Interviewer: A phenylalanine stands out from a helix of our target, a GON domain-containing protein, with the side chains of an 84-residue minibinder gathered around it.

The target reads: MGDKDLVGRCGLYCGACGIYRAHKDDGEYLGRVASFLKCPPEKVRCEGCQVLTPECWGNECEIVKCLNEKGHQFCYECSAYDKHTCQRFEKFSGEYLKEDKVDLRANLSRIKAGEVDAWLKESAENFRCIHCGKPLPTSSFRKKCYHCGQELPS

The starting binder reads: GLSRGERIVLSMERLEDEVAEYTKKNGDEMTADQVMKIAKAMMAEFDKQLAKIDDEEPAKMLRRNKMLMKFKLMFFYLAAAERQ

Here is the predicted structure of the unmutated complex.
């Protein structure tokens, strides 16, 4: 398991990213994602935002583009991050906190503090179906596990 | 004053919020095809408004907002498809 590849440059756990899950889970879920994106399923590819390839859908991420242009690995390396003046990050992180209860700033603080291994282990345990144990993406709108069909807690 | 591009971004942000609230409120009753139709209309509206923006920074902002809205609508679509 390339665990460090799943350390999102924006503080997201990439193992719970919708695109990453579609690529890894394949099958009907990948088909639904590809259908929405109007692309062939083989174009829905992601191994984590640390290791994006030119073919990866994640190359359209404005946060990743910004980090690459500035030569930063993580958003906390940018002075605008500490000042809370980066509109890209403020809108992005605000949506995750509001919709999915995922605090990207808290995640980045743990990553910056060197707590990566513990954070990855906790994230893998947190983003899974309580019934079948298989990994799930973040989403406040998901009511069923697409692996086993069981209802998920709200 | 706000530039034309800035006014477009703000107007689109209101539309984004209205559509997101509509799909959130009515989502349990929506089919995947209905969500897809909304998504197509929104992406087309983003493209229409982007074509009106001459300034680089408002255009970058609107492209970023388009991406975020596309992801949000994708999750609504997936939830609807899973119910069917």
């Amino acid at each position: 398991m390339g665990d460090k590849d799943l350390v999102g440059r924006c503080g997201l756990y990439c193992g719970a990213c919708g695109i990453y899950r579609a690529h890894k889970d394949d099958g009907e879920y990948l088909g639904r994602v590809a259908s929405f994106l109007k692309c062939p399923p083989e174009k829905v590819r992601c191994e984590g935002c640390q290791v994006l390839t030119p073919e990866c859908w994640g190359n359209e991420c404005e946060i990743v583009k910004c980090l690459n242009e500035k030569g930063h690995q993580f958003c906390y390396e940018c002075s605008a991050y500490d000042k809370h003046t980066c509109q890209r990050f403020e809108k992005f992180s605000g949506e995750y906190l509001k919709e999915d209860k995922v605090d990207l700033r808290a995640n980045l603080s743990r990553i910056k503090a060197g707590e990566v291994d513990a954070w990855l282990k906790e994230s893998a345990e947190n983003f899974r179906c309580i019934h079948c144990g298989k990994p799930l993406p973040t989403s406040s709108f998901r009511k069923k596990c697409y692996h086993c069909g069981q209802e998920l807690p709200s | 004053g706000l530039s034309r591009g800035e006014r477009i971004v703000l107007s689109m942000e209101r539309l984004e919020d209205e559509v997101a609230e509509y799909t959130k409120k009515n989502g349990d009753e929506m089919t995947a095809d209905q969500v897809m139709k909304i998504a197509k209309a929104m992406m087309a509206e983003f493209d229409k408004q982007l074509a009106k923006i001459d300034d680089e920074e408002p255009a970058k902002m609107l492209r970023r907002n388009k991406m975020l809205m596309k992801f949000k609508l994708m999750f609504f679509y997936l939830a609807a498809a899973e119910r069917q």

How are its variants judged?

Designer: Structures and binding effects are all computed predictions, not measurements. Each variant is compared with the parent sequence, the best design so far. Your phenylalanine is target F36, touched by the binder's second and third helices.

Interviewer: What does D28→Q/M61→Q/Y77→M do to the binder?

Designer: It is computed to be strongly unfavorable. In the parent, D28 on helix 1 pairs with target K143, while M61 and Y77 on helix 3 rest against target Q87 and F36. The variant has no reliable placement. Losing a charge pair and an aromatic contact could both matter, but their effects cannot be separated.

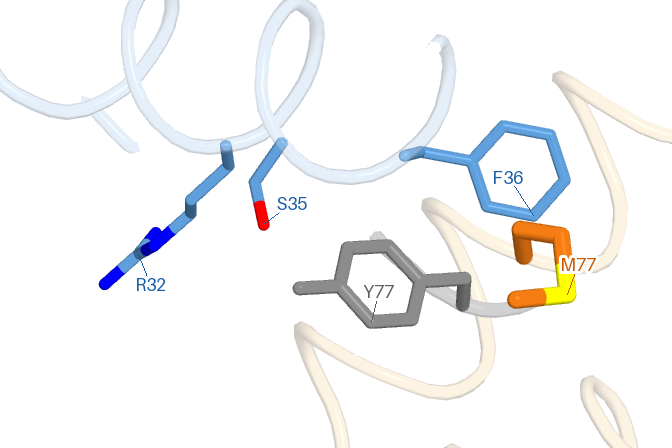
Y77→M overlaid on the parent's pose near target R32, S35 and F36, with the old side chain gray, the new one orange and target residues blue. In every panel, a dashed line is a polar contact in that particular model; the description keeps to bonds found in a majority of the models.

Interviewer: And K40→D alone?

Designer: That mutation is computed to be strongly favorable, giving a new parent sequence. K40 on helix 2 puts a positive charge beside target K38. Aspartate turns that likely repulsion into a salt bridge, which probably explains the gain. Elsewhere, binder K60 picks up a salt bridge with target E69.

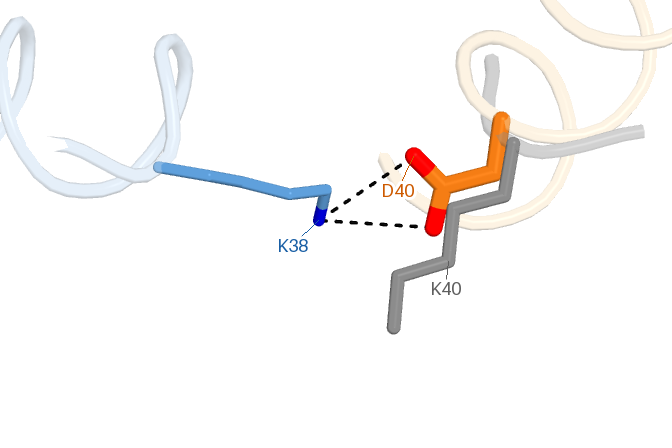
K40→D beside target K38.

Interviewer: How does A39→F/F75→A/F76→L fare?

Designer: It is computed to be neutral, so the parent stays. Binder positions 39 and 76 still meet target F36 and F141, respectively. F75 lies against target G18, P137 and S139, whereas alanine only grazes S139 and F141. The ring at 75 therefore seems dispensable in this combination.

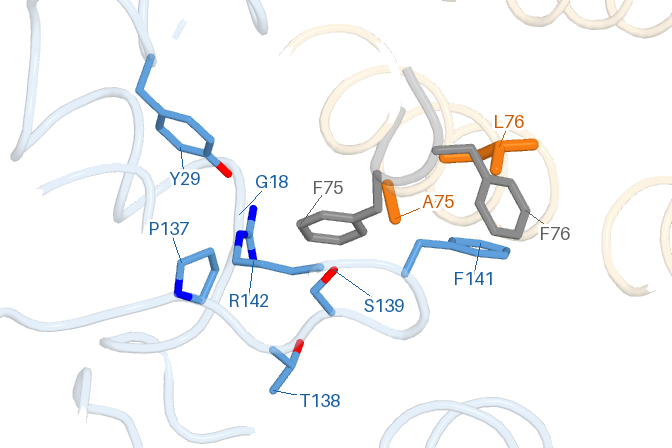
F75→A/F76→L near target G18, P137, S139 and F141.

Interviewer: What about A39→L/K60→I/L78→F?

Designer: The computed effect is very unfavorable. Binder A39 touches target F36, K60 pairs with target E69, and L78 nestles among target Y29, R32 and V33. A rigid ring may fit that recess poorly, though without a dependable model of the bound variant this is conjecture.

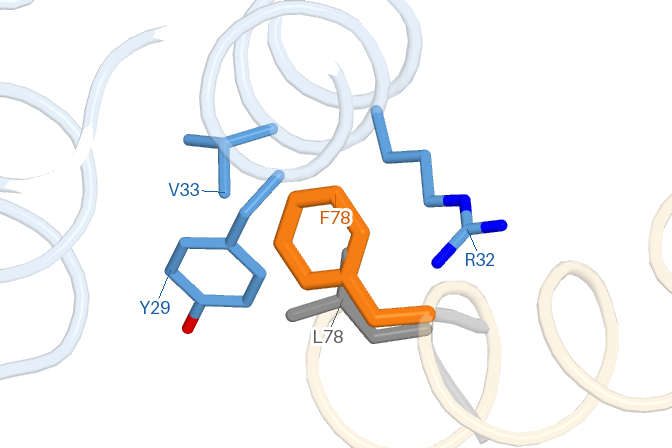
L78→F overlaid on the parent's pose, with target Y29, R32 and V33.

Interviewer: And E57→Y/K70→W/E82→Q?

Designer: This too is computed to be strongly unfavorable. In the parent, E57 brushes target R88, K70 skims target F36, L37 and W57, and E82 leans on target Y146. The variant removes three charges from helix 3, adds two bulky rings and cannot be placed confidently. Such light contacts do not explain so large a drop.

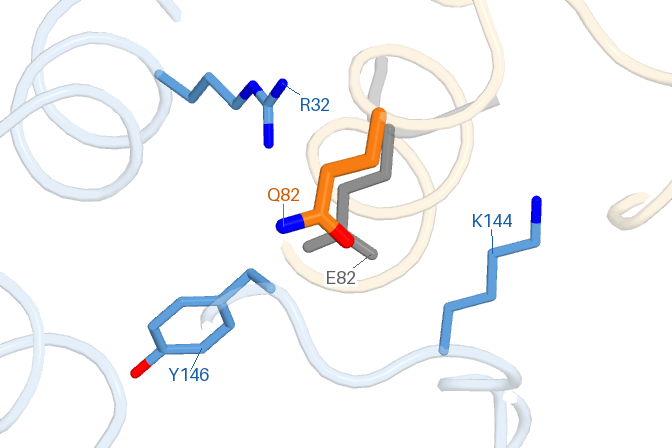
E82→Q overlaid on the parent's pose, with target R32, K144 and Y146.

Interviewer: What happens with R63→K/L68→R/M74→E?

Designer: It is computed to be highly unfavorable, with no trustworthy bound arrangement. Binder R63 hardly reaches target E62, but L68 and M74 cover target F92 and F36. Putting charges against those rings plausibly costs hydration without enough compensation.

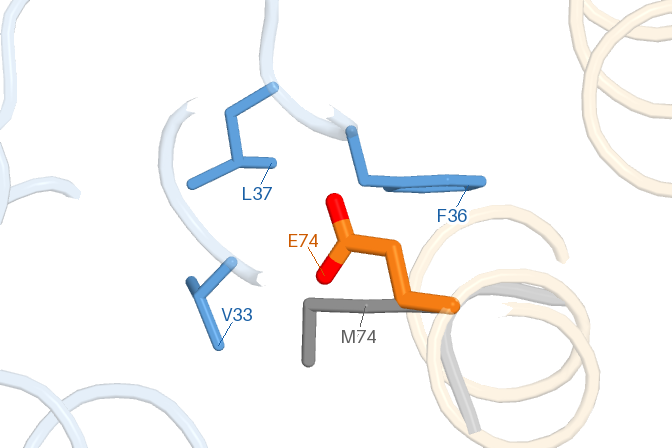
M74→E overlaid on the parent's pose, with target V33, F36 and L37.

Interviewer: And T23→E/M67→I/M74→L?

Designer: Again the computed result is strongly unfavorable. Binder T23 only grazes target F141, while M67 lies on target W57 and C61, and M74 on F36. Branched side chains may follow these surfaces less well than flexible methionine, but the variant's placement is uncertain and the new glutamate could contribute.

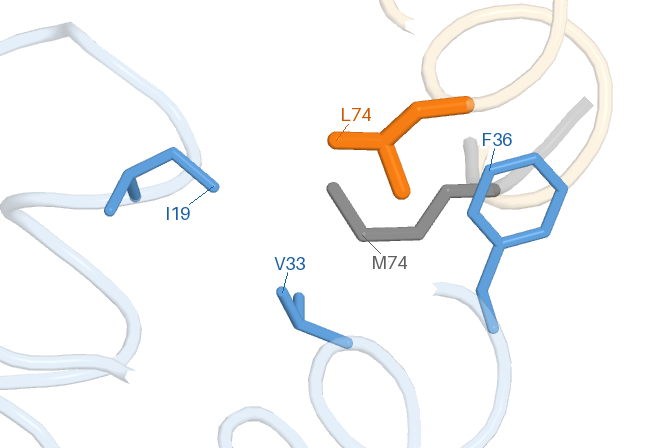
M74→L near target I19, V33 and F36.

Interviewer: What of D40→Y/M67→I/L73→W?

Designer: That set is computed to be markedly unfavorable and yields no convincing complex. It removes the charge that pairs with target K38, alters the side chain on target W57 and C61, and adds bulk where binder L73 scarcely meets F36. Given the effect of K40→D, the missing aspartate is a reasonable suspect, as is the recurring isoleucine.

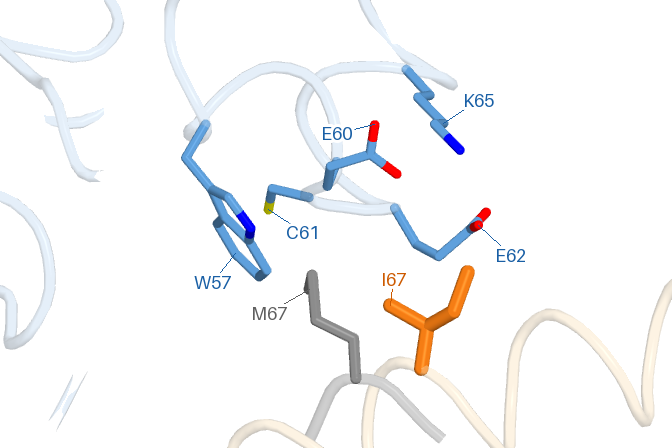
M67→I near target W57, E60, C61 and E62.

Interviewer: How about T23→W/F71→L/K72→R?

Designer: It is computed to make little difference and is not kept. Binder W23 settles on target F141, which threonine only brushes. R72 keeps lysine's salt bridge to target E95 and adds one to E99. Meanwhile, L71 retains target W57 but loses I19, and binder K60 parts from target E69, so gains and losses may cancel.

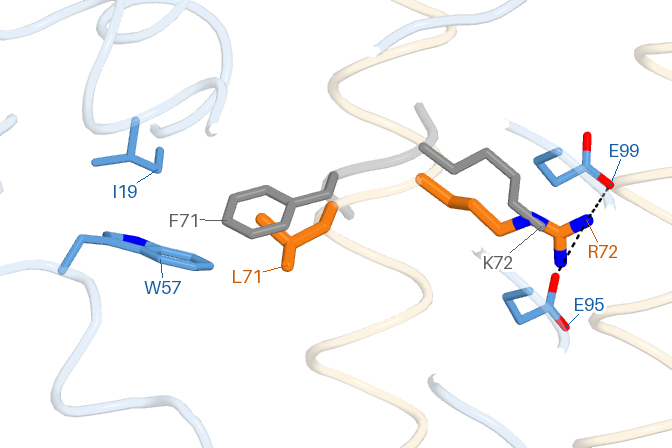
K72→R/F71→L with target I19, W57, E95 and E99.

Interviewer: Where does M36→I/M67→Y/K72→N rank?

Designer: It is computed to be strongly unfavorable. In the parent, M36 rests on target F36, M67 spans target W57 and C61, and K72 pairs with target E95. Two pliable methionines give way to stiffer shapes, and neutral asparagine cannot form that salt bridge. Any of these could hurt, and the prediction leaves the variant's position on the target unresolved.

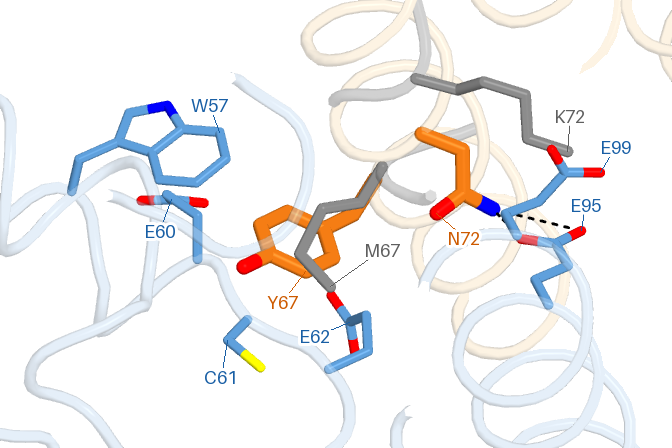
M67→Y/K72→N near target W57, C61, E95 and E99.

Interviewer: And L68→H/K72→I/F75→D?

Designer: This variant is computed to be favorable and becomes the parent sequence. Binder position 68 leaves target F92 to touch E95 and hydrogen-bond with E99, while I72 gives up the E95 salt bridge. D75 replaces a nonpolar ring and brings hydrogen bonds to target S139 and the backbone of S140 and F141, plus a salt bridge to R142. A carboxylate seems compatible with that loop, although no single mutation can take the credit.

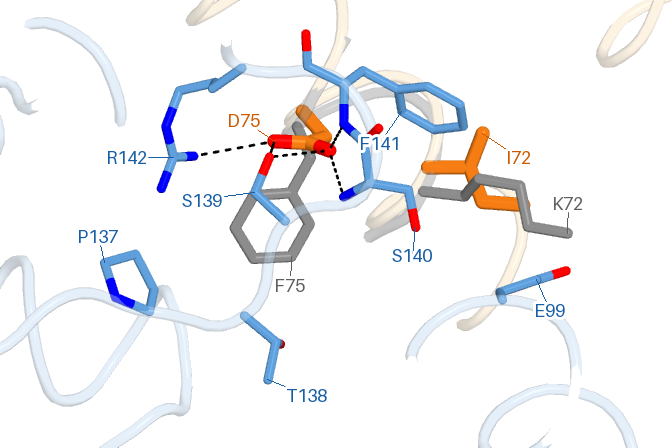
F75→D/K72→I near target E99, S139, S140, F141 and R142.

Interviewer: What does F71→M do by itself?

Designer: It is computed to be neutral, and the parent keeps its phenylalanine. The ring, midway along helix 3, touches target I19, while methionine reaches both I19 and W57. This patch apparently accepts a hydrophobic side chain whether or not it is aromatic.

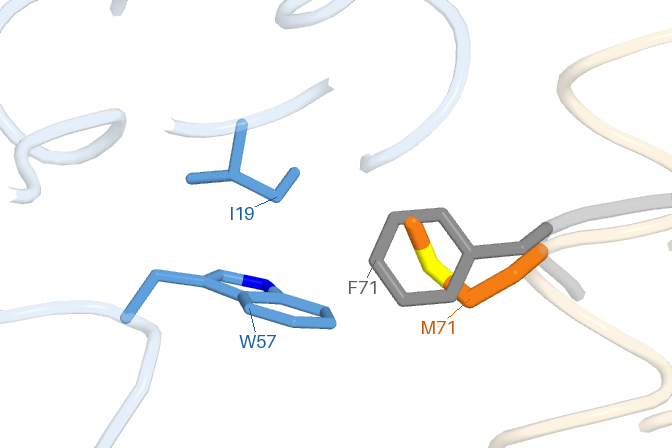
F71→M beside target I19 and W57.

Interviewer: How does G27→L/K60→V/R64→H compare?

Designer: The combination is computed to be favorable, and all three mutations enter the parent sequence. Binder L27 reaches target F141, where glycine has no consistent contact. V60 gives up lysine's salt bridge to target E69 and lies against E62 and R88, removing a positive charge near R88. R64 pairs with target E95 but also sits near the positive K91. Histidine drops both interactions, fits among target E62, I63, R88 and F92, and hydrogen-bonds to the backbone of R88. Added packing and less repulsion may both help, in unknown shares.

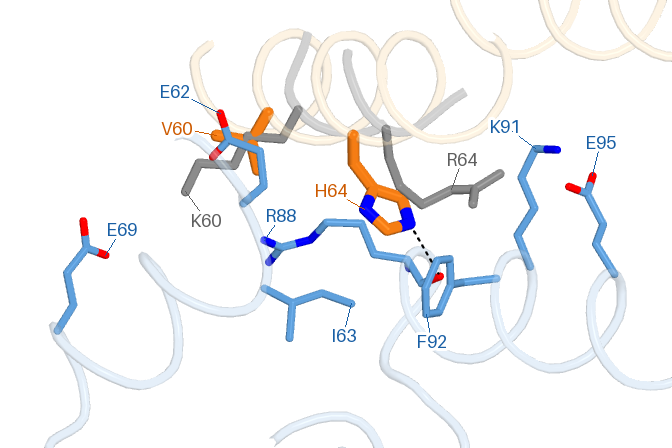
R64→H/K60→V with target E62, I63, E69, R88, K91, F92 and E95.

Interviewer: What about E16→M/M67→R/D75→G?

Designer: The computed effect is about nil, so the parent stands. Binder M16 touches target K91 without glutamate's salt bridge, and neighboring D17 takes over that pairing. R67 keeps methionine's contacts with target W57 and C61, reaches E60 and hydrogen-bonds to the backbone of W57. G75 loses all of aspartate's hold on the target loop. Either the gains offset that loss, or those polar contacts matter less than they appear to.

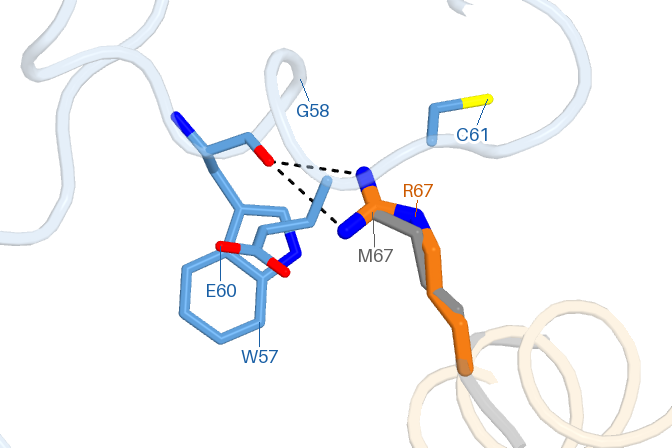
M67→R near target W57, G58, E60 and C61.

Interviewer: And R63→N/H68→M/D75→S?

Designer: This is also computed to be neutral and is not carried forward. Binder position 63 trades a salt bridge with target E62 for a hydrogen bond. M68 stays against target F92 and E95 and meets K91, but lacks histidine's contact with Y96 and its hydrogen bond, which in this parent goes to E95. S75 merely skims target S139 and F141. With so little obvious compensation, neither H68 nor D75 looks essential.

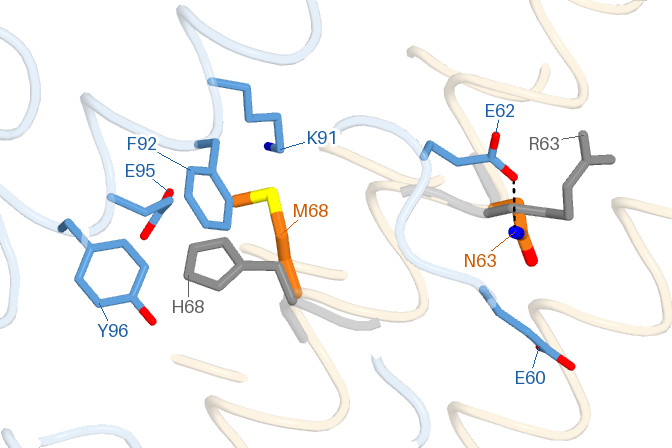
H68→M/R63→N with target E62, K91, F92, E95 and Y96.

Interviewer: What comes of V60→K/M67→R/F71→M?

Designer: It is computed to be level with the parent, which stays. Binder K60 regains its salt bridge to target E69 but loses valine's contact with R88. R67 again lies along target W57, E60 and C61 with a backbone hydrogen bond, and M71 covers target I19 and W57 as phenylalanine does. Arginine's long, flexible stem may stand in for methionine in a way that isoleucine and tyrosine cannot.

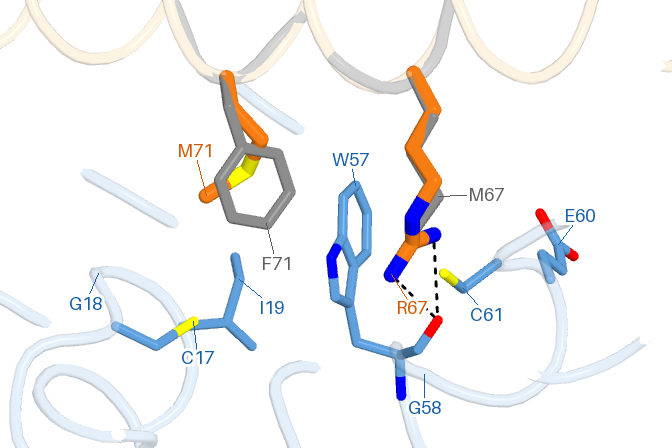
M67→R/F71→M near target I19, W57, E60 and C61.

Interviewer: And V60→K/N65→D/F71→M?

Designer: No real change is computed, and the parent is retained. Binder K60 again pairs with target E69, and M71 preserves the contacts with target I19 and W57. N65 already touches target K91, and aspartate adds a salt bridge there. New charge pairs need not bring a net gain, perhaps because water competes for them.

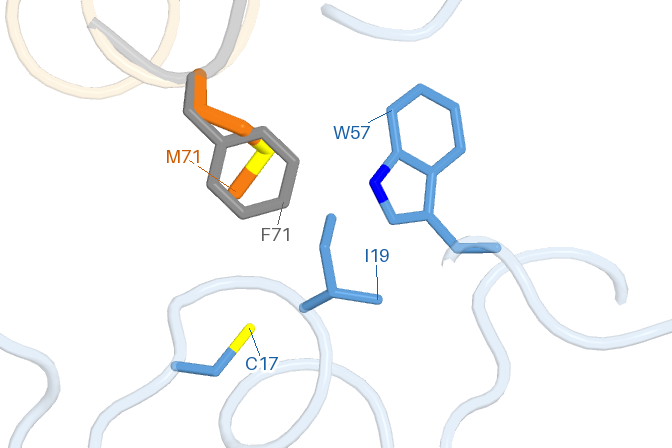
F71→M with target C17, I19 and W57.

Interviewer: Which design ranks highest overall?

Designer: The one carrying G27→L/K40→D/K60→V/R64→H/L68→H/K72→I/F75→D. It is computed to be far more favorable than the start, with a confidently predicted interface.

Its sequence is: GLSRGERIVLSMERLEDEVAEYTKKNLDEMTADQVMKIADAMMAEFDKQLAKIDDEEPAVMLRHNKMHMKFILMDFYLAAAERQ

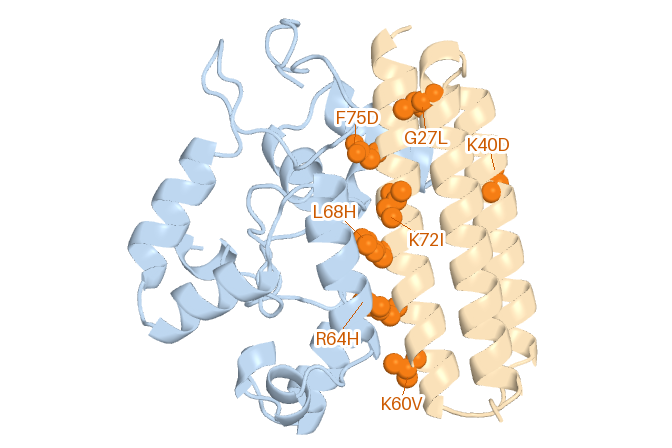
The whole final complex, with the target pale blue, the binder pale orange and side chains that differ from the start as orange spheres.

Interviewer: So what does this target want from a binder?

Designer: Most clearly, the predictions favor aspartate over lysine at binder position 40, opposite target K38, the only gain traced to a single mutation. They also favor a largely hydrophobic face on helix 3: a long, flexible side chain at 67 on target W57 and C61, a nonpolar one at 71 by target I19 and W57, methionine at 74 and tyrosine at 77 on target F36, and leucine at 78 against target Y29, R32 and V33. Binder M36 and A39 also meet F36, while L27 and F76 lean on target F141.

Around that core, the best design places valine at 60 and histidine at 64 near target R88, and keeps D28 paired with target K143. Position 68 accepts histidine or methionine, and position 75 takes aspartate without seeming to require it.

The predictions argue against a positive charge facing target K38. They also discourage isoleucine or tyrosine at binder position 67, arginine at 68, glutamate or leucine at 74, and phenylalanine at 78, though each of those appears only alongside other mutations, so the blame is tentative.